User: The target is UDP-glucose 4-epimerase from Cupriavidus sp. USMAA2-4, possibly just one domain: MLGCLHNREASMANITLTTYRGIQVILEQKPGEDFCTGWIRYRDSRNGHPVSKPIQNDNGSSHFMSADDVVAAGRTLINTLFPAPE

The starting nanobody is: QVQLQESGGGLVQAGSSLRLACAATGSTSSIMSMGWYRQAPGKQRGMVAIISRYGDIEYADSVKGRFTISRDNAKNTVYLQMNSLKPEDTATYYCHALSVLFSRGKLTVDNYWGQGTQVTVSS

In silico complex, binder last:
Amino acid sequence: MLGCLHNREASMANITLTTYRGIQVILEQKPGEDFCTGWIRYRDSRNGHPVSKPIQNDNGSSHFMSADDVVAAGRTLINTLFPAPE
Amino acid sequence: QVQLQESGGGLVQAGSSLRLACAATGSTSSIMSMGWYRQAPGKQRGMVAIISRYGDIEYADSVKGRFTISRDNAKNTVYLQMNSLKPEDTATYYCHALSVLFSRGKLTVDNYWGQGTQVTVSS
Repeated sequence: MLGCLHNREASMANITLTTYRGIQVILEQKPGEDFCTGWIRYRDSRNGHPVSKPIQNDNGSSHFMSADDVVAAGRTLINTLFPAPE
Repeated sequence: QVQLQESGGGLVQAGSSLRLACAATGSTSSIMSMGWYRQAPGKQRGMVAIISRYGDIEYADSVKGRFTISRDNAKNTVYLQMNSLKPEDTATYYCHALSVLFSRGKLTVDNYWGQGTQVTVSS
């Protein structure tokens, strides 16, 4: 039904909110959803392949109602996956 | 609803420095990032440097170590310090602001551009 309509307002499937420690934090909203999801995106340093991992809030949900919350959770995920040297 | 005003361009010799400024006015509370893009005649507009509201910075490889982006939060102004300028840095430099608002279940994304400032680097 609406699949042939341009989705310019809702076609922003991915927007980079910030690049933290060289890793993109990306916001996504699909048409018809009233929440956003988030992803981190980077290249694996061992093989150069792109990697995307979903961001989850403290409750394990991937649904966000704030871009700032996506960034906060994304930065936490990045720090967990790539701990700073001590 | 956001207006961007660039300044600081000019004609300089290779090896010189310039400092660009971009002041944002209007509805600035939803600005997620600000930065600089450049376009030389016959080329596509390319990213130079971006600073997010979280202080995270990204540079194009061609300018790393020579250019520094910074932000004065009190003035909603970003600066690009351009050192060791090369003729290949010659371009129109455009300020860009990304506005991202998620409210009442709706995502609104707007891209704002300045009118551009010319930087010309002679050998």

Where do they meet?

Advisor: CDR2 lies against the target's Thr18 to Tyr20 strand and helical residues Asp68, Val71 and Arg75. CDR3 covers a largely hydrophobic target surface including Ile15, Leu17, Leu27, Phe35, Cys36 and Met65, while CDR1 also reaches Leu17. Numbering is sequential, not an antibody scheme. All structures and binding outcomes here are computed, with no experiments behind them.

User: With that nanobody as the template, what does R53K+D56L+F102T do?

Advisor: It is predicted to bind far worse. In the template, Arg53 and Asp56 form salt bridges with target Asp68 and Arg75, respectively, and Phe102 rests against target Phe35, Cys36 and Met65. The candidate cannot be placed reliably, so its contacts are unknown.

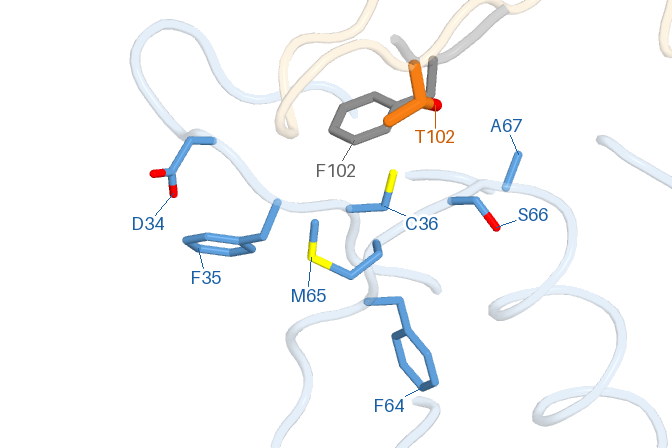
F102T near target Phe35, Cys36 and Met65, with the old side chain gray, the new orange and the target blue. Only one of the repeated predictions is pictured each time, with dashes for its possible hydrogen bonds; the text follows the consensus of the predictions, so the two can differ.

User: And D56T+F102I+L107F?

Advisor: This candidate is predicted to bind much worse, and its placement is uncertain. Threonine lacks the charge of binder Asp56, and phenylalanine may crowd the spot where binder Leu107 meets target Leu27 and Gln29.

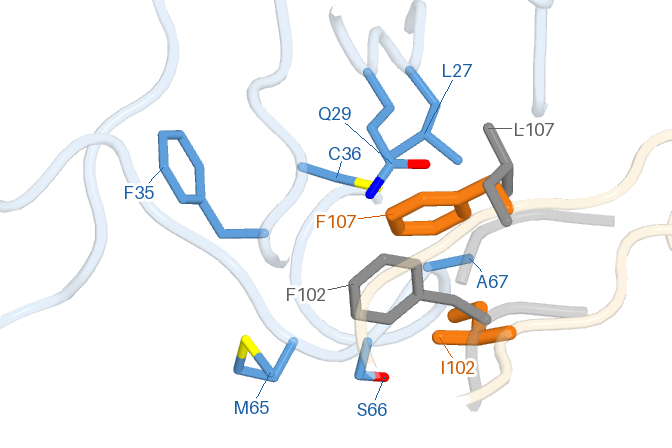
F102I+L107F overlaid on the template's pose, near target Leu27, Gln29 and Cys36.

User: What about F102H+G105N?

Advisor: It is predicted to bind worse. Binder His102 hydrogen-bonds to target Gln29 and the Met65 backbone but gives up packing against Phe35 and Met65. Binder Asn105 loses glycine's backbone bond to target Gln29, and binder Val100 leaves target Leu17. The new bonds apparently do not repay those losses.

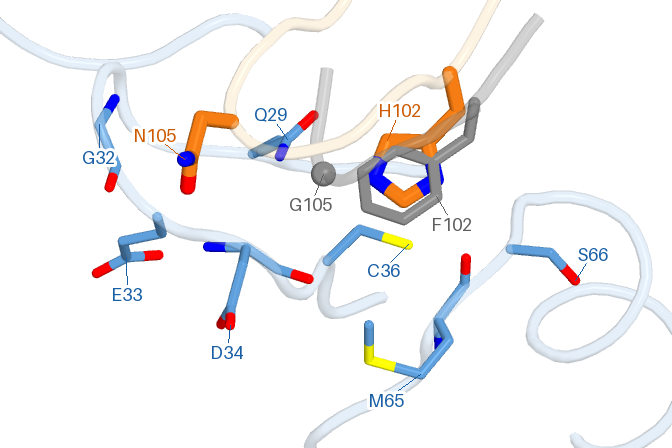
F102H+G105N beside target Gln29, Asp34 and Met65.

User: How does V100T+F102W+V109I fare?

Advisor: Worse binding is predicted. Binder Trp102 keeps the old ring's contacts and adds others, and Ile109 still meets target Ile15. However, the more polar Thr100 loses valine's contact with target Leu17, which may outweigh the gains.

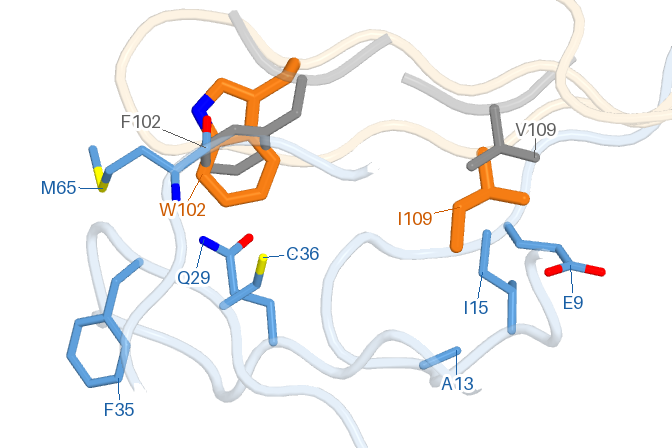
F102W+V109I with target Ile15, Phe35 and Met65.

User: What happens with G105P+L107D?

Advisor: The pair is predicted to bind far worse, with no dependable pose. Both original residues hydrogen-bond to target Gln29 through their backbones. Proline may distort that loop, while aspartate would bring charge beside the target's hydrophobic Leu27.

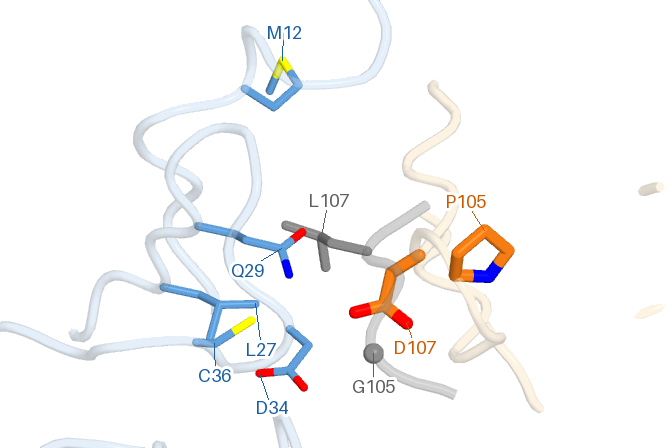
G105P+L107D overlaid on the template's pose, near target Leu27 and Gln29.

User: And D56F+L98Q+F102E?

Advisor: Predicted binding is much worse, and the arrangement is unresolved. The mutations remove the charged partner of target Arg75 and put polar groups where the binder had hydrophobic contacts with target Ile15 and Phe35. Any could contribute.

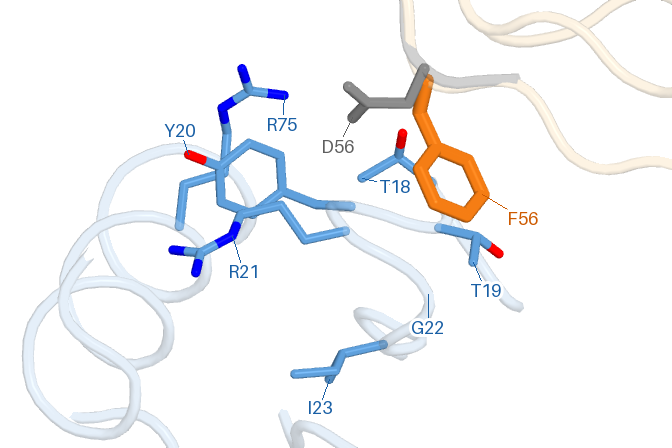
D56F overlaid on the template's pose, near target Tyr20 and Arg75.

User: What does M32K+L107H do?

Advisor: It is predicted to bind far worse. Binder Lys32 trades packing against target Leu17 for a salt bridge with Asp68, and binder His107 adds hydrogen bonds to target Gln29 and Ala67. But the nanobody shifts, pulling its Val100 off Leu17 and its Phe102 off target Phe35 and Cys36. Lost packing again seems costly.

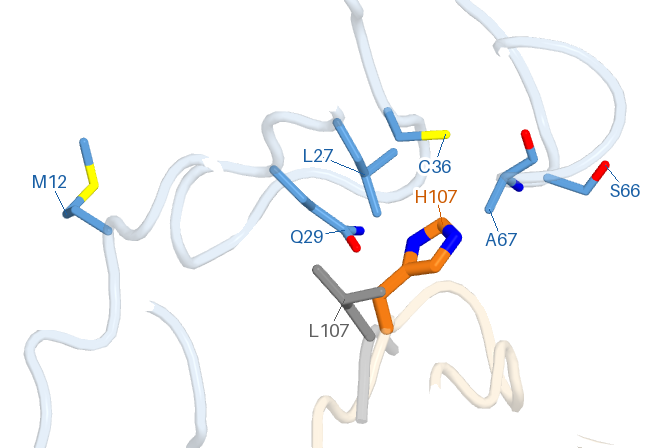
L107H among target Leu27, Gln29 and Ala67.

User: How about L98F+L107I?

Advisor: Far worse binding is expected. Binder Phe98 still touches target Ile15, and binder Ile107 stays against target Leu27 and Gln29, but its backbone bond to Gln29 disappears. The pose moves, separating binder Val100 from target Leu17. Shape appears to matter alongside hydrophobicity.

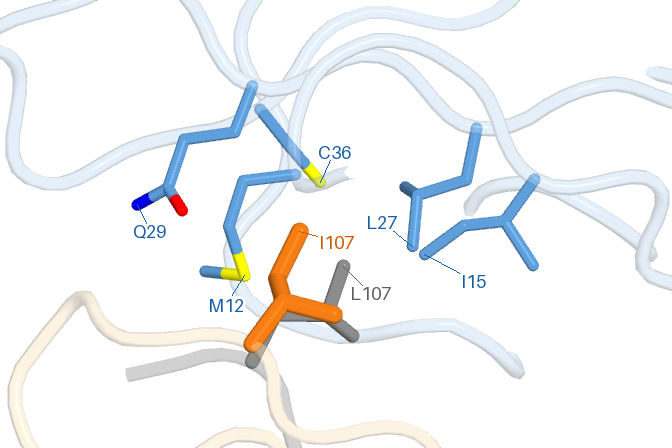
L107I beside target Leu27, Gln29 and Cys36.

User: And D56T+G105A?

Advisor: This one is predicted to bind much worse and has no trustworthy pose. Threonine cannot reproduce the salt bridge to target Arg75, and alanine may restrict the backbone shape that lets binder Gly105 reach target Gln29.

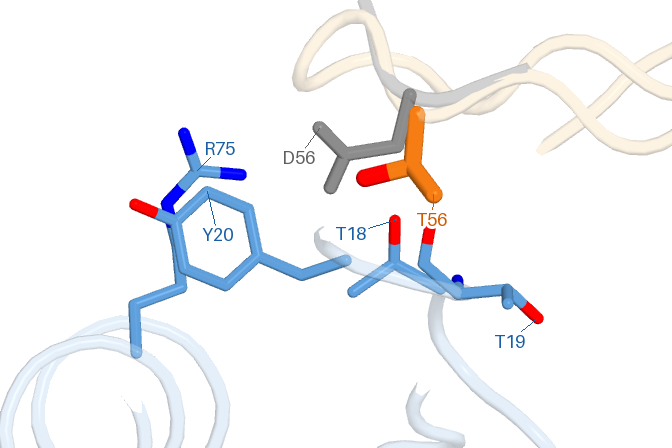
D56T overlaid on the template's pose, near target Thr18 and Arg75.

User: What comes of R53D+V100R+G105L?

Advisor: It is predicted to bind far worse. Its placement is uncertain, but in the template's arrangement binder Asp53 would probably repel target Asp68, and a bulky, charged arginine would replace the valine against target Leu17.

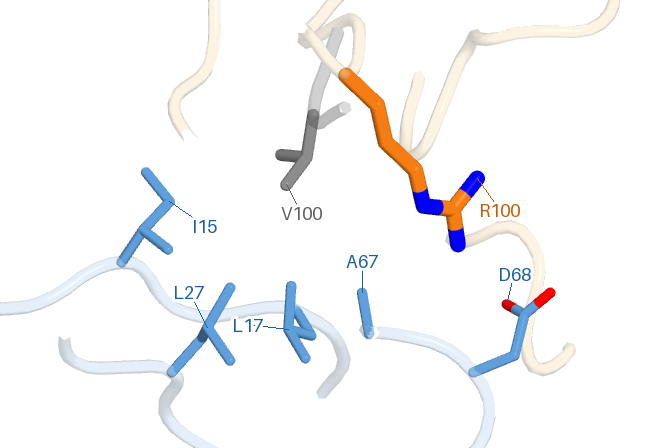
V100R overlaid on the template's pose, near target Ile15, Leu17 and Leu27.

User: What about D56S+L98I+K106Y?

Advisor: Binding is predicted to be much worse, without a reliable pose. Binder Lys106 only grazes the target, so losing the salt bridge to target Arg75 or reshaping the contact with target Ile15 seems a likelier cause.

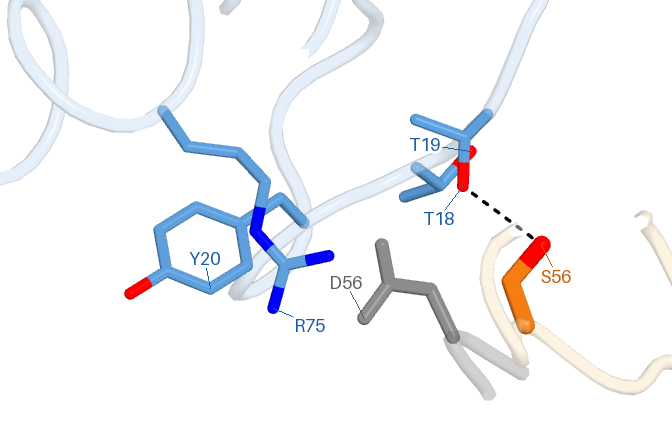
D56S beside target Thr18, Tyr20 and Arg75.

User: And V100T+F102E+L107V?

Advisor: The candidate is predicted to bind far worse, and its contacts cannot be assigned. Side chains that cover target Leu17, Phe35 and Leu27 become more polar or shorter, plausibly undermining CDR3's fit.

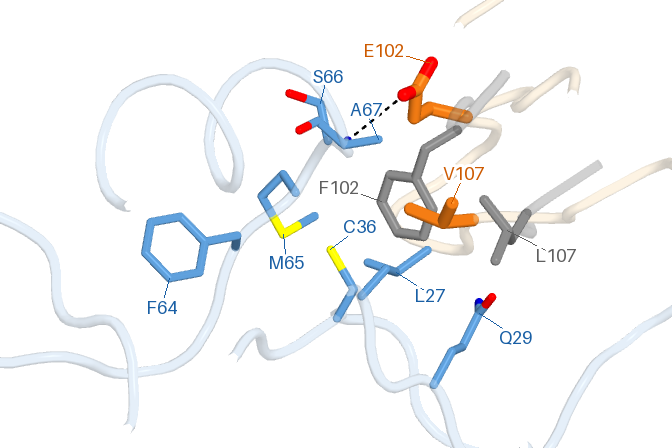
F102E+L107V near target Leu27, Cys36 and Met65.

User: How does M32F+S33T+I57L fare?

Advisor: It is predicted to bind better and becomes the template. Binder Phe32 keeps methionine's contact with target Leu17 and extends to Ala67 and Asp68, spanning strand and helix. Binder Thr33 and Leu57 only brush the target. The ring's added packing may explain the gain, though no candidate isolates it.

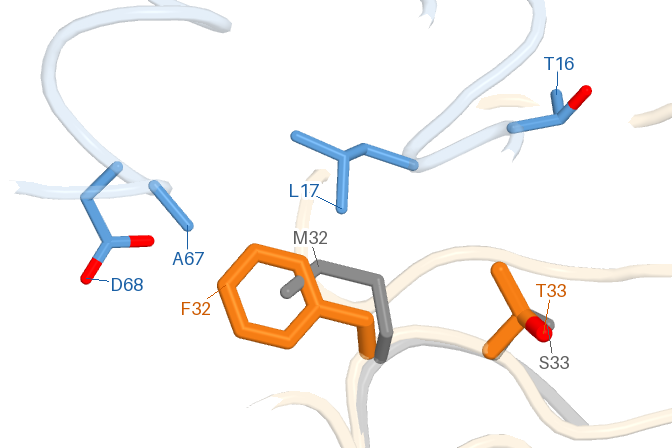
M32F+S33T with target Thr16, Leu17, Ala67 and Asp68.

User: What does D56S+N111D do to this template?

Advisor: Much worse binding is predicted, with no settled pose. Binder Asn111 merely skims target Asn7, whereas binder Asp56 bonds to target Thr18 and Arg75, making its replacement the stronger suspect.

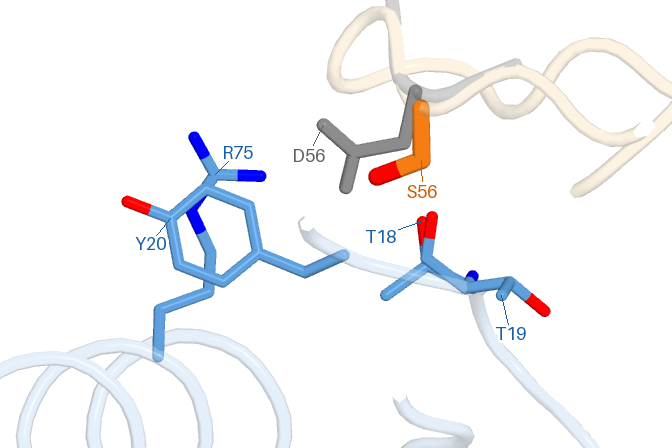
D56S overlaid on the template's pose, near target Thr18 and Arg75.

User: And F32N+F102L?

Advisor: This pair is predicted to bind better, so both mutations join the template. Binder Asn32 gives up the helix contacts but stays against target Leu17 and hydrogen-bonds to its backbone. Binder Leu102 keeps target Cys36 and Met65, exchanging Phe35 for Ser66. Binder Tyr54 gains contacts with target Leu17, Asp68 and Arg75, although binder Leu98 leaves target Ile15. CDR2 may sit more snugly, but neither mutation can take sole credit.

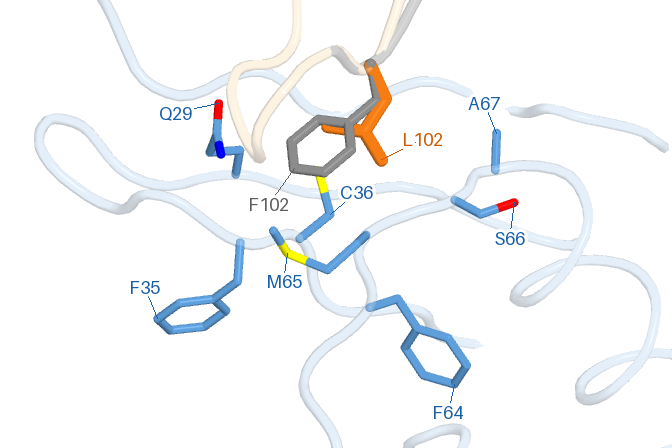
F102L beside target Cys36, Met65 and Ser66.

User: What about N32H+E58R?

Advisor: It is predicted to bind far worse and cannot be positioned with confidence. Histidine may not reproduce asparagine's bond to the target's Leu17 backbone, and arginine reverses the charge of a residue that hydrogen-bonds to target Thr19.

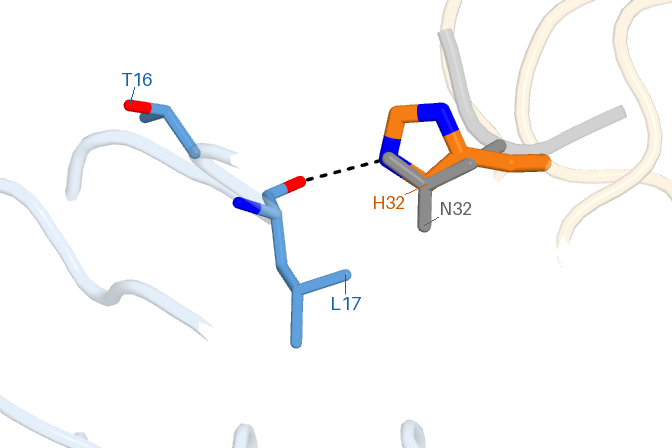
N32H next to target Thr16 and Leu17.

User: How does Y54N+D56R do?

Advisor: Predicted binding is much worse, leaving the pose unclear. Asparagine lacks the ring that lies against target Leu17, Thr18, Asp68 and Val71, and binder Arg56 would probably repel target Arg75.

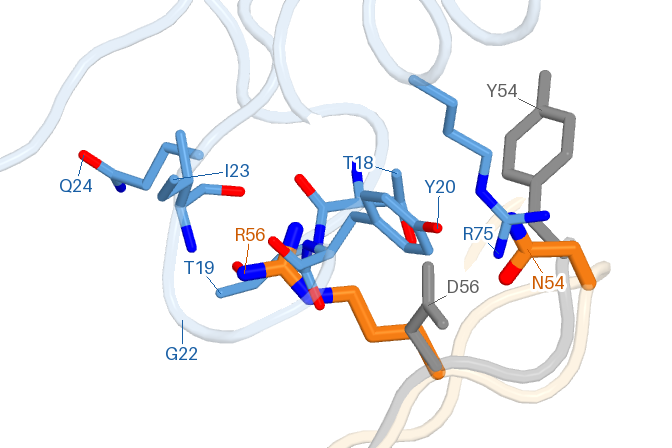
Y54N+D56R overlaid on the template's pose, near target Thr18, Tyr20 and Arg75.

User: And L102N+R104G+L107M?

Advisor: It is predicted to bind worse. Binder Asn102 bonds to the target's Met65 backbone but loses packing against Cys36 and Met65, while binder Met107 exchanges target Leu27 for Ser66. Position 104 makes little contact either way. The binder's Val100 also leaves target Ile15 and Leu17, and its Gly105 loses a backbone bond to target Phe35, suggesting a loosened CDR3.

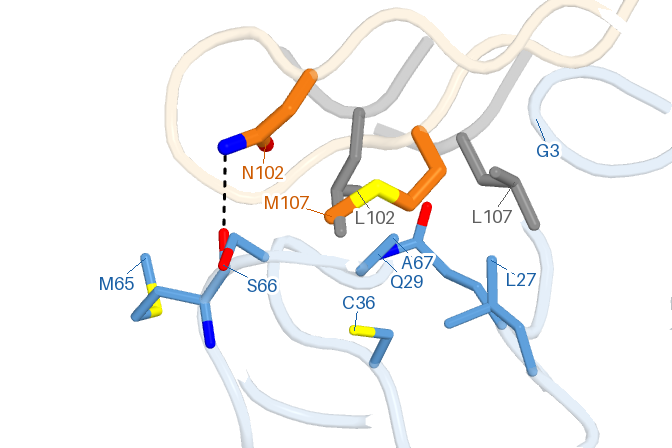
L102N+L107M among target Leu27, Cys36, Met65 and Ser66.

User: Which design comes out best overall?

Advisor: The one carrying M32N+S33T+I57L+F102L relative to the start: QVQLQESGGGLVQAGSSLRLACAATGSTSSINTMGWYRQAPGKQRGMVAIISRYGDLEYADSVKGRFTISRDNAKNTVYLQMNSLKPEDTATYYCHALSVLLSRGKLTVDNYWGQGTQVTVSS

It is predicted to bind better than the starting nanobody, with a confidently modelled interface.

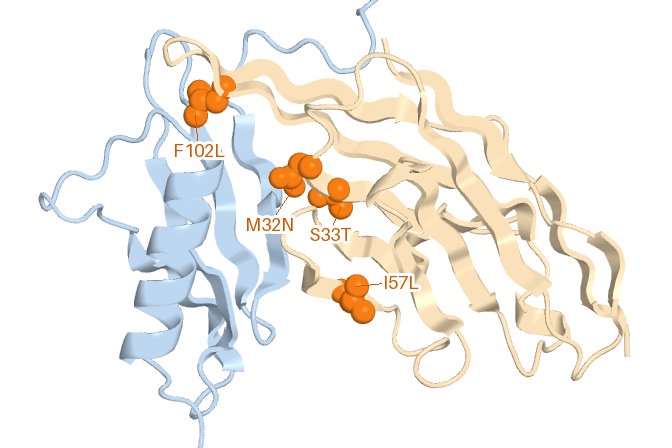
The final complex, with the target pale blue, the binder pale orange and side chains that differ from the start as orange spheres.

User: What does this target want from a binder?

Advisor: In CDR2, the predictions favor complementary charges: Arg53 opposite target Asp68 and Asp56 opposite target Arg75. They also favor an aromatic Tyr54 between strand and helix, with Ser52 and Glu58 hydrogen-bonding to target Thr18 and Thr19. At binder position 32, both phenylalanine and asparagine appear in improved candidates, and both preserve contact with target Leu17.

In CDR3, they favor aliphatic side chains: Val100 and Val109 over the target's Ile15 and Leu17 patch, Leu102 against target Cys36 and Met65, and Leu107 against target Leu27. The backbones of binder Gly105 and Leu107 hold target Gln29.

They disfavor replacing binder Asp56, Gly105 or Leu107, and trading CDR3's hydrophobic packing for polar contacts. Because mutations always come in combinations here, each single-position preference remains an inference.